# Mutations in a helical minibinder against a Richelia DUF2808 protein

The target is a DUF2808 domain-containing protein from Richelia. Its binding site spans several β-strands and the loops around them, mixing hydrophobic side chains with polar and charged groups. The binder is an 83-residue miniprotein of two helices joined by a loop.

Target sequence: MRHLLTTLAVTTCLFTIPPTITLANGAGVILFGGITKDNQLSYRLDFDGQRNGWDRYRLRIPRSKMKADVVKFIITYPRYYKGKFEPKKIEVRVKEEKVSLLKVDWNKKDHAIYIHPKEPIPSGNSVELVFSDVQNPSFGGMFNFNCMIFIPSDAIQPHYLGTWQIDIN

Starting binder sequence: QKVLSYEEIQDAFLKFMIKQFREMEEFQYKFYQKMNSNGGSPYDPDAMQQFQQAMQRQQQQMQQKMKKIQRKIKKQLRILEEQ

Co-folded model of the target and the binder:
Amino acid sequence: MRHLLTTLAVTTCLFTIPPTITLANGAGVILFGGITKDNQLSYRLDFDGQRNGWDRYRLRIPRSKMKADVVKFIITYPRYYKGKFEPKKIEVRVKEEKVSLLKVDWNKKDHAIYIHPKEPIPSGNSVELVFSDVQNPSFGGMFNFNCMIFIPSDAIQPHYLGTWQIDIN
Amino acid sequence: QKVLSYEEIQDAFLKFMIKQFREMEEFQYKFYQKMNSNGGSPYDPDAMQQFQQAMQRQQQQMQQKMKKIQRKIKKQLRILEEQ
């Protein structure tokens, strides 16, 4: 017989991963994207998110979300986000220090960026993903960048951490 | 009977998750476009009620798909362990 706790934990994790499924508060926060407060990640655009402009995205993951060591980050963006990334200019920072990466892979078919640290990122630390030399899309709006990770104890399923709701003017 | 490698199982689950996020985001984007083309406010209570109901239906569909993929993955892992 399968462990009830294991089945419940996996189902709960996967069930909460889509950020727009949570309608928990009855009154609702009526926002484009439908991201719950707990799944909203903070960010900064160094050059203010101007259409067609060059920018630097600082995508932040708070310490409270770093509950396990991280072996891979997967950042997805919507297909209507037409900005351009430079994978060689993507960094991971922990305690304000750049960590070594094995590779960064921009898969345009998946609309995803895969970030592979050389060593697992330790739990209990906030993380900043820095995307330099981003060309913002020509169309303004709000673009959901979703953060998923792989952890050493669960190499099969990705774990959703939250979403950056990137606002381009 | 086809036996998937560990990497193939991991990739299948990841691709499934990416697809679910994409489908949800495109659903929300289309709703936003409908509100703008009708000249409506995004804070219109009737439009937001319809959106919440549609989101609940989408959530139920995703939950059923999630249960299916979990069962398939557990079966594949069991097969791999028997090698």

All structures here are computer models, and every effect on binding is predicted from them rather than measured. Each candidate is built from, and compared with, the best design so far, called the working design.

## The connecting loop and the middle of the first helix

The first candidate, Ser41→Thr, leaves predicted affinity about the same. Neither side chain makes steady contact with the target from this binder loop. The pose shifts and binder Gln10 gains packing against target Ile156, but the starting sequence remains the working design.

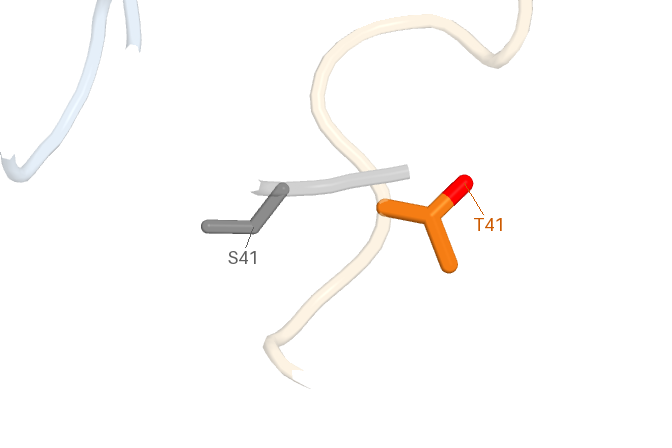
Ser41→Thr, with the old binder overlaid on the new pose; close-ups show old side chains in gray, new ones in orange and target residues in blue, though none is near enough here. Each close-up shows one of several predicted models, with close polar atoms joined by dashes; a bond that most other predictions lack is treated as absent in the text.

Arg22→Gln, in the first helix, is expected to enhance affinity. The arginine hydrogen-bonds to the backbone of target Asp110, whereas the glutamine bonds to the backbone of target Tyr77 and Arg79 and packs against Arg79. A neutral amide can both donate and accept hydrogen bonds, and it may suit the neighborhood of Arg79 better than another positive charge. Binder Met66 also picks up target Phe15. This candidate becomes the working design.

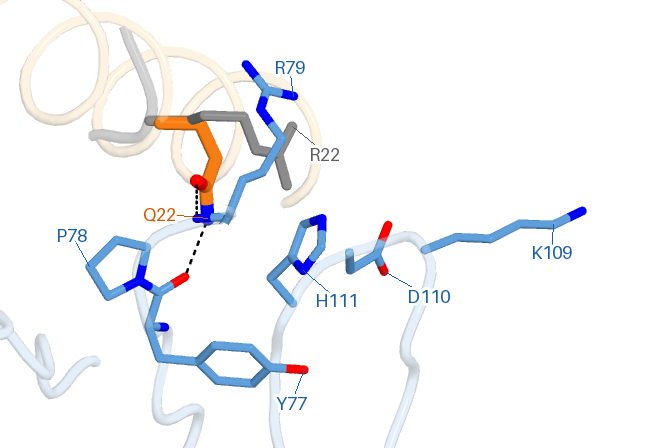
Arg22→Gln beside target Tyr77, Pro78, Arg79 and Asp110.

## The second helix and the target's N-terminal segment

With Met48→Gln, the modelled interaction is essentially unchanged. The methionine has no steady partner, while the glutamine rests against target Leu23. That gain may be offset by binder Tyr6 leaving target Ile156 and binder Met66 leaving target Phe15. The mutation is not kept.

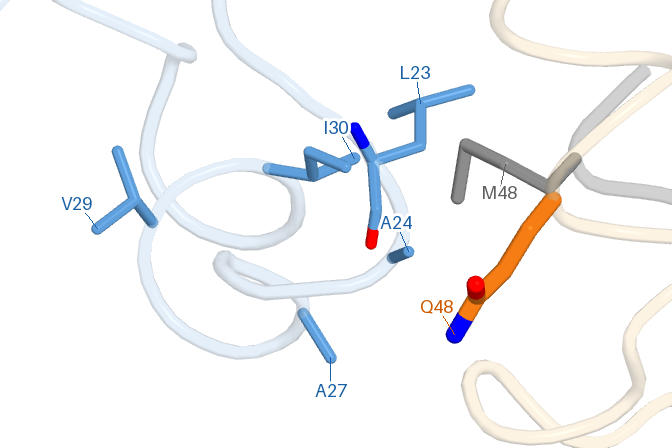
Met48→Gln near target Leu23, Ala24, Val29 and Ile30.

Gln63→Thr likewise scores level with the working design and is set aside. The glutamine only grazes target Phe15 and Thr16, and the shorter threonine has no steady contact. The pose shifts and the same Tyr6 and Met66 contacts disappear, which suggests that they contribute little.

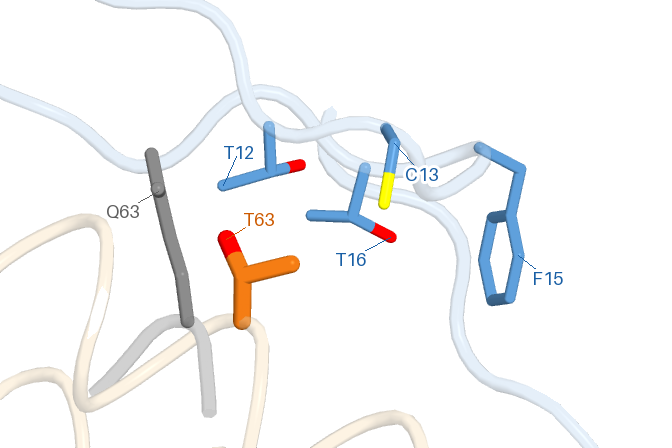
Gln63→Thr near target Thr12, Cys13, Phe15 and Thr16.

## The first helix along the strands and adjoining loops

Predicted affinity is lower with Lys15→Tyr. The lysine packs against target Asp110 and forms a salt bridge with it, while the uncharged tyrosine hardly reaches that residue. In the shifted pose, binder Gln22 also loses its packing on target Arg79. The missing charge pair is the likeliest cause, and Lys15 stays.

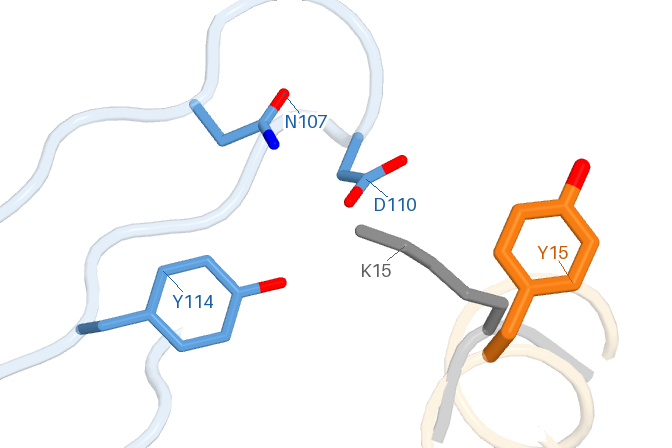
Lys15→Tyr with target Asn107, Asp110 and Tyr114.

For Phe21→Gly/Glu25→Ser/Tyr29→His, the modelled interaction gets stronger. Binder Phe21 lies against target Asn146, Met148 and Tyr160, whereas the glycine only brushes target Phe32 and Asn146. Glu25 packs on target Pro78 and Asn144; the serine keeps Pro78 and adds a hydrogen bond from its own backbone to target Tyr80. His29 rests on Tyr80, as the tyrosine does.

The binder adopts a different pose, so one reading is that smaller side chains on successive turns let the helix settle more favorably. No mutation can be credited individually, and all three pass into the working design.

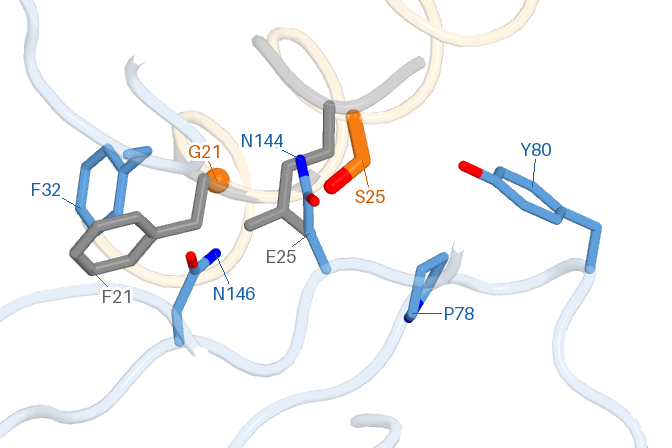
Glu25→Ser and Phe21→Gly with target Phe32, Pro78, Tyr80, Asn144 and Asn146, the old binder overlaid on the new pose.

Leu14→Ile makes no appreciable difference to predicted affinity. Both isomers pack against target Ile74 and Tyr114, with isoleucine trading Pro158 for Phe150. The pose shifts, and binder Tyr6 and Gln10 come away from target Ile156. This hydrophobic patch appears to accept either shape, and leucine is retained.

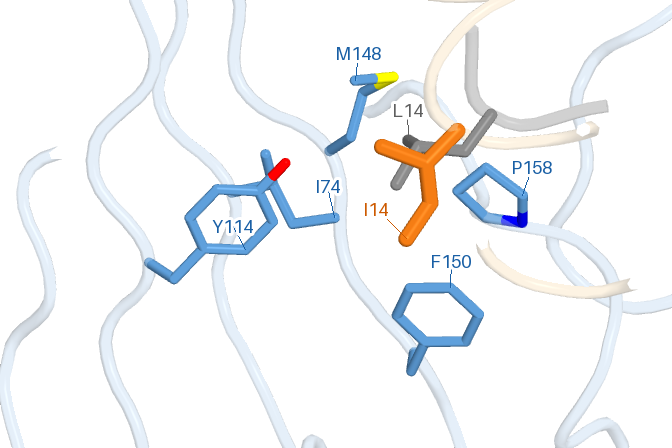
Leu14→Ile among target Ile74, Tyr114, Met148, Phe150 and Pro158.

## The binder's C-terminal helix

Gln63→Met/Leu80→Ala/Glu81→Leu scores below the working design and is dropped. None of the original residues has a steady partner in the current pose, and among the replacements only Met63 finds one, target Leu8. The pose shifts and binder Tyr6 gains target Ala155. These contacts do not explain the decline.

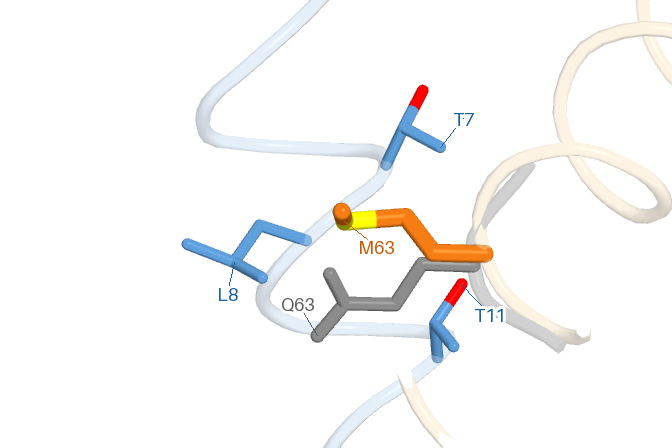
Gln63→Met near target Thr7, Leu8 and Thr11, the old binder overlaid on the new pose.

Glu82→Ala has little effect on the modelled interaction. The position lies at the helix end, without steady target contact before or after, so its charge seems dispensable. Binder Met62 slips off target Phe32 as the pose shifts, and the working design is unchanged.

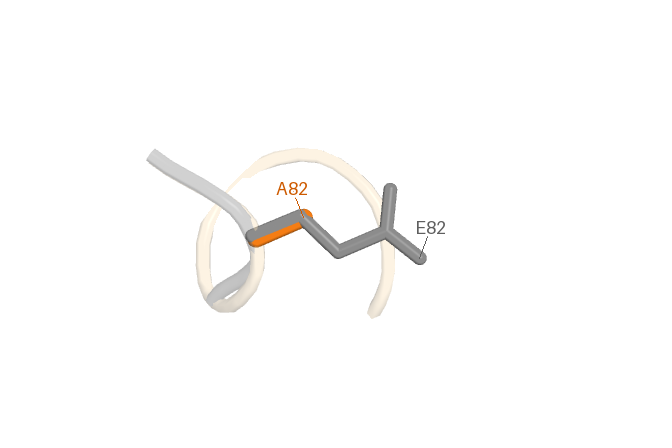
Glu82→Ala, the old binder overlaid on the new pose, with no target residue in range.

## Positions facing the Phe32 loop and the hydrophobic patch

Gln28→Gly/Met55→Leu/Ile73→Leu is expected to reduce affinity. Binder Gln28 hydrogen-bonds to the backbone of target Gly33 and to target Asn144; glycine makes neither bond and merely skims target Phe32. Leu55 gains packing on target Gly34 where methionine has no steady partner, and Leu73 gives up the isoleucine's faint contact with target Ile156. In the shifted pose, binder Met24 and Met62 both leave Phe32. A looser hold on this loop is a plausible cause, although no mutation is isolated. The candidate is discarded.

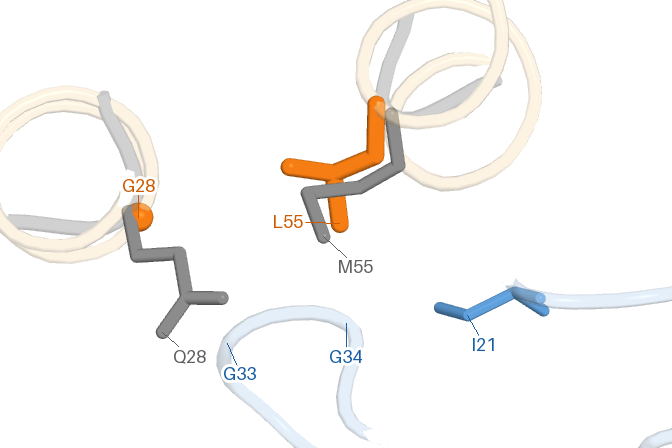
Gln28→Gly and Met55→Leu near target Ile21, Gly33 and Gly34, the old binder overlaid on the new pose.

The modelled interaction also gets weaker with Phe13→Leu/Gln28→Met/Lys74→Leu. The pose shifts, but Leu13 preserves the phenylalanine's packing on target Ile156, Gln157 and Pro158, and Leu74 reaches target Leu8 from a previously unengaged position. Met28, which lacks glutamine's amide, has no steady contact. Its lost hydrogen bonds are the leading suspect, and none of these mutations is kept.

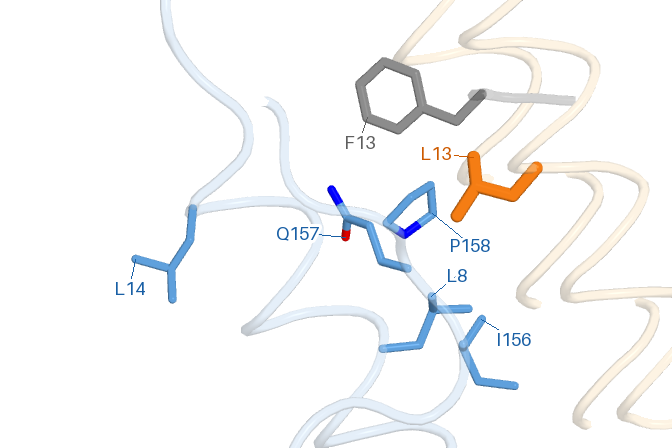
Phe13→Leu with target Leu8, Leu14, Ile156, Gln157 and Pro158.

Predicted affinity is far lower for Leu14→Phe/Gln28→His/Leu80→Glu, which is rejected. The complex cannot be modelled with confidence, so the new contacts are unknown. Phenylalanine might crowd the space that binder Leu14 fills against target Ile74, Tyr114 and Pro158, and histidine might fail to reproduce the bonds of Gln28. Leu80 has no steady contact to lose, though glutamate could affect the binder's own fold. All three explanations are conjecture.

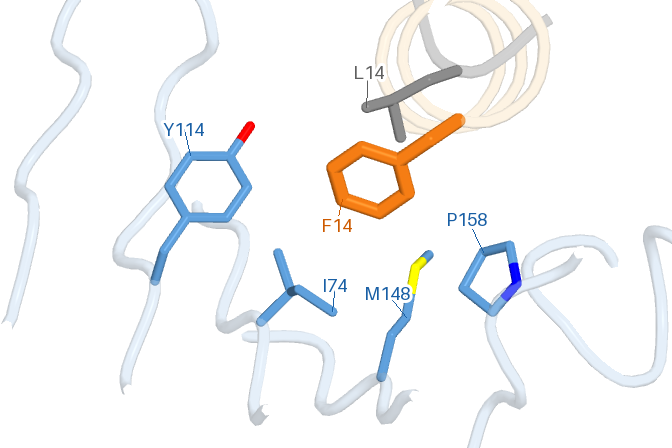
Leu14→Phe with target Ile74, Tyr114, Met148 and Pro158.

## The connecting loop and the start of the second helix

Ser41→Thr, now made in the current working design, again scores about the same. The pose shifts, but this loop position stays clear of the target with either residue, and serine remains.

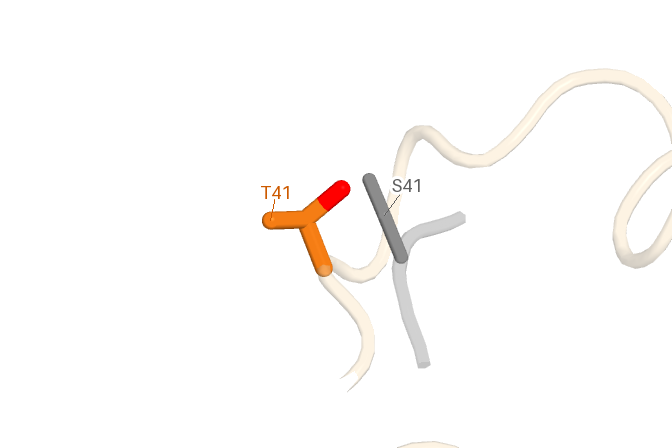
Ser41→Thr, with no target residue close enough to draw.

Predicted affinity holds steady with Phe51→Tyr. Both rings pack against target Ile35, so the added hydroxyl seems to be tolerated without benefit. Binder Phe13 loses target Ile156 as the pose shifts, and the mutation is not adopted.

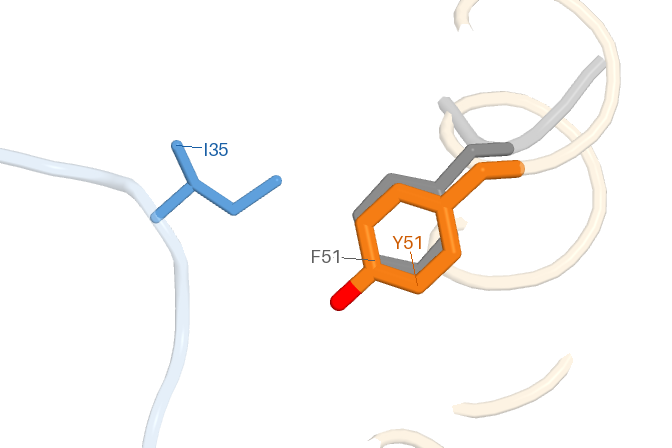
Phe51→Tyr against target Ile35.

## The two ends of the first helix

Phe13→Ile/Lys15→Tyr/Gln63→Ala is expected to reduce affinity and is not carried forward. Ile13 keeps target Ile156 and Gln157 but loses Pro158, while position 63 has no steady contact either way. Tyr15 forfeits both the packing and the salt bridge with target Asp110. In the shifted pose, binder Ile18 also leaves Asp110, and binder Ile9 leaves Ile156. Since Lys15→Tyr alone lowers predicted affinity in an earlier design, it probably contributes here.

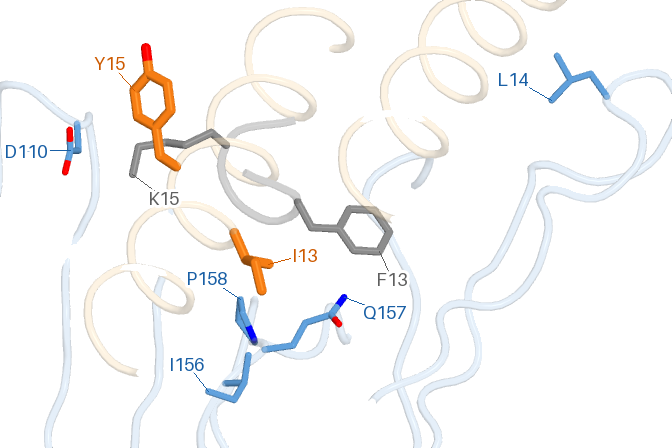
Phe13→Ile and Lys15→Tyr with target Asp110, Ile156, Gln157 and Pro158.

Asn36→Lys neither strengthens nor weakens the modelled interaction noticeably. Like the asparagine, the lysine finds no steady partner from the far end of the first helix. The pose shifts and binder Gln10 loses its packing on target Ile156. Asparagine is retained.

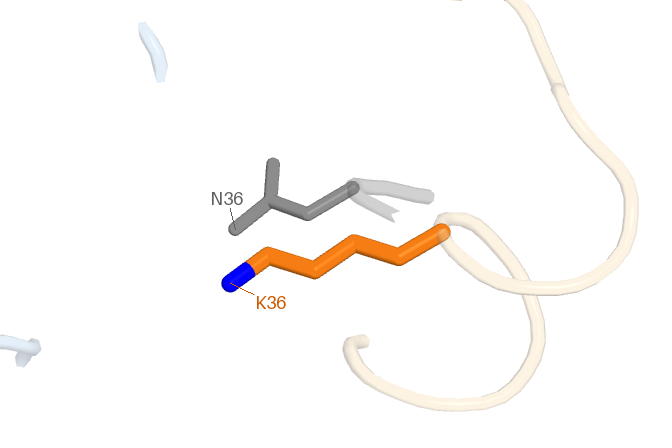
Asn36→Lys, with no target residue nearby.

Phe13→Ala scores on a par with the working design, which stays as it is. Of target Ile156, Gln157 and Pro158, the alanine keeps only Gln157. As the pose shifts, binder Ile9 leaves Ile156 and binder Ile73 moves onto Gln157, perhaps compensating in part. The ring therefore looks dispensable despite its broad contact, which points toward the accompanying mutations in the earlier candidates that alter Phe13.

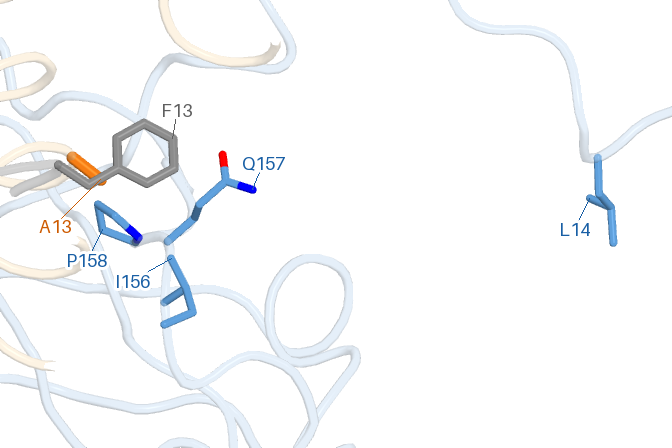
Phe13→Ala beside target Leu14, Ile156, Gln157 and Pro158.

## The interface as a whole

The best design carries Phe21→Gly/Arg22→Gln/Glu25→Ser/Tyr29→His. It scores far above the starting binder, and its interface is modelled with confidence.

Final binder sequence: QKVLSYEEIQDAFLKFMIKQGQEMSEFQHKFYQKMNSNGGSPYDPDAMQQFQQAMQRQQQQMQQKMKKIQRKIKKQLRILEEQ

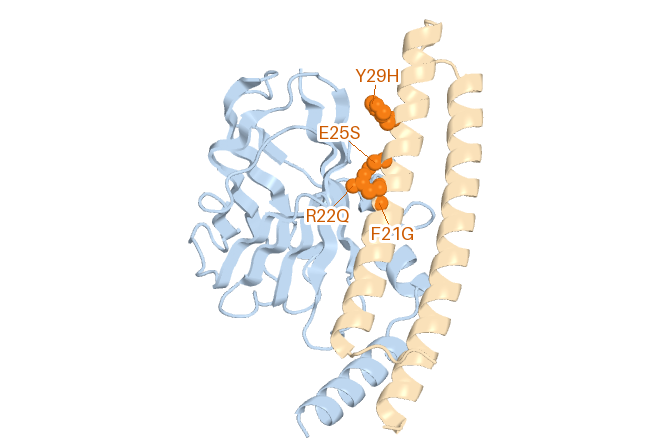
The final complex, with the target in pale blue, the binder in pale orange and side chains that differ from the start as orange spheres.

The predictions favor a first helix that carries most of the interface through well-placed polar groups. The clearest preferences are glutamine over arginine at binder position 22, bonding to the backbone of target Tyr77 and Arg79, and lysine at 15, paired with target Asp110. Gly21, Ser25 and His29 are favored as a set, with the latter two resting on target Pro78 and Tyr80. Gln28, which links target Gly33 and Asn144, appears worth preserving, although it is only ever replaced alongside other residues. Binder Glu26 forms a salt bridge with target Arg79 but is untested.

For hydrophobic packing, the models accept leucine or isoleucine at binder position 14, against target Ile74 and Tyr114, and either phenylalanine or tyrosine at 51, against target Ile35. Binder Met17, Met24 and Met62 cover target Phe32, though their individual importance is unknown. Position 13 tolerates even alanine, and the single mutations at 36, 41, 48, 63 and 82 offer no predicted gain.

The predictions argue against replacing Lys15 with tyrosine and, less directly, against removing the amide of Gln28 or putting a bulky ring at 14. New contacts with Leu8 or Leu23 in the target's N-terminal segment bring no evident reward, so the modelled advantage lies in fitting the first helix to the strands and their surrounding loops.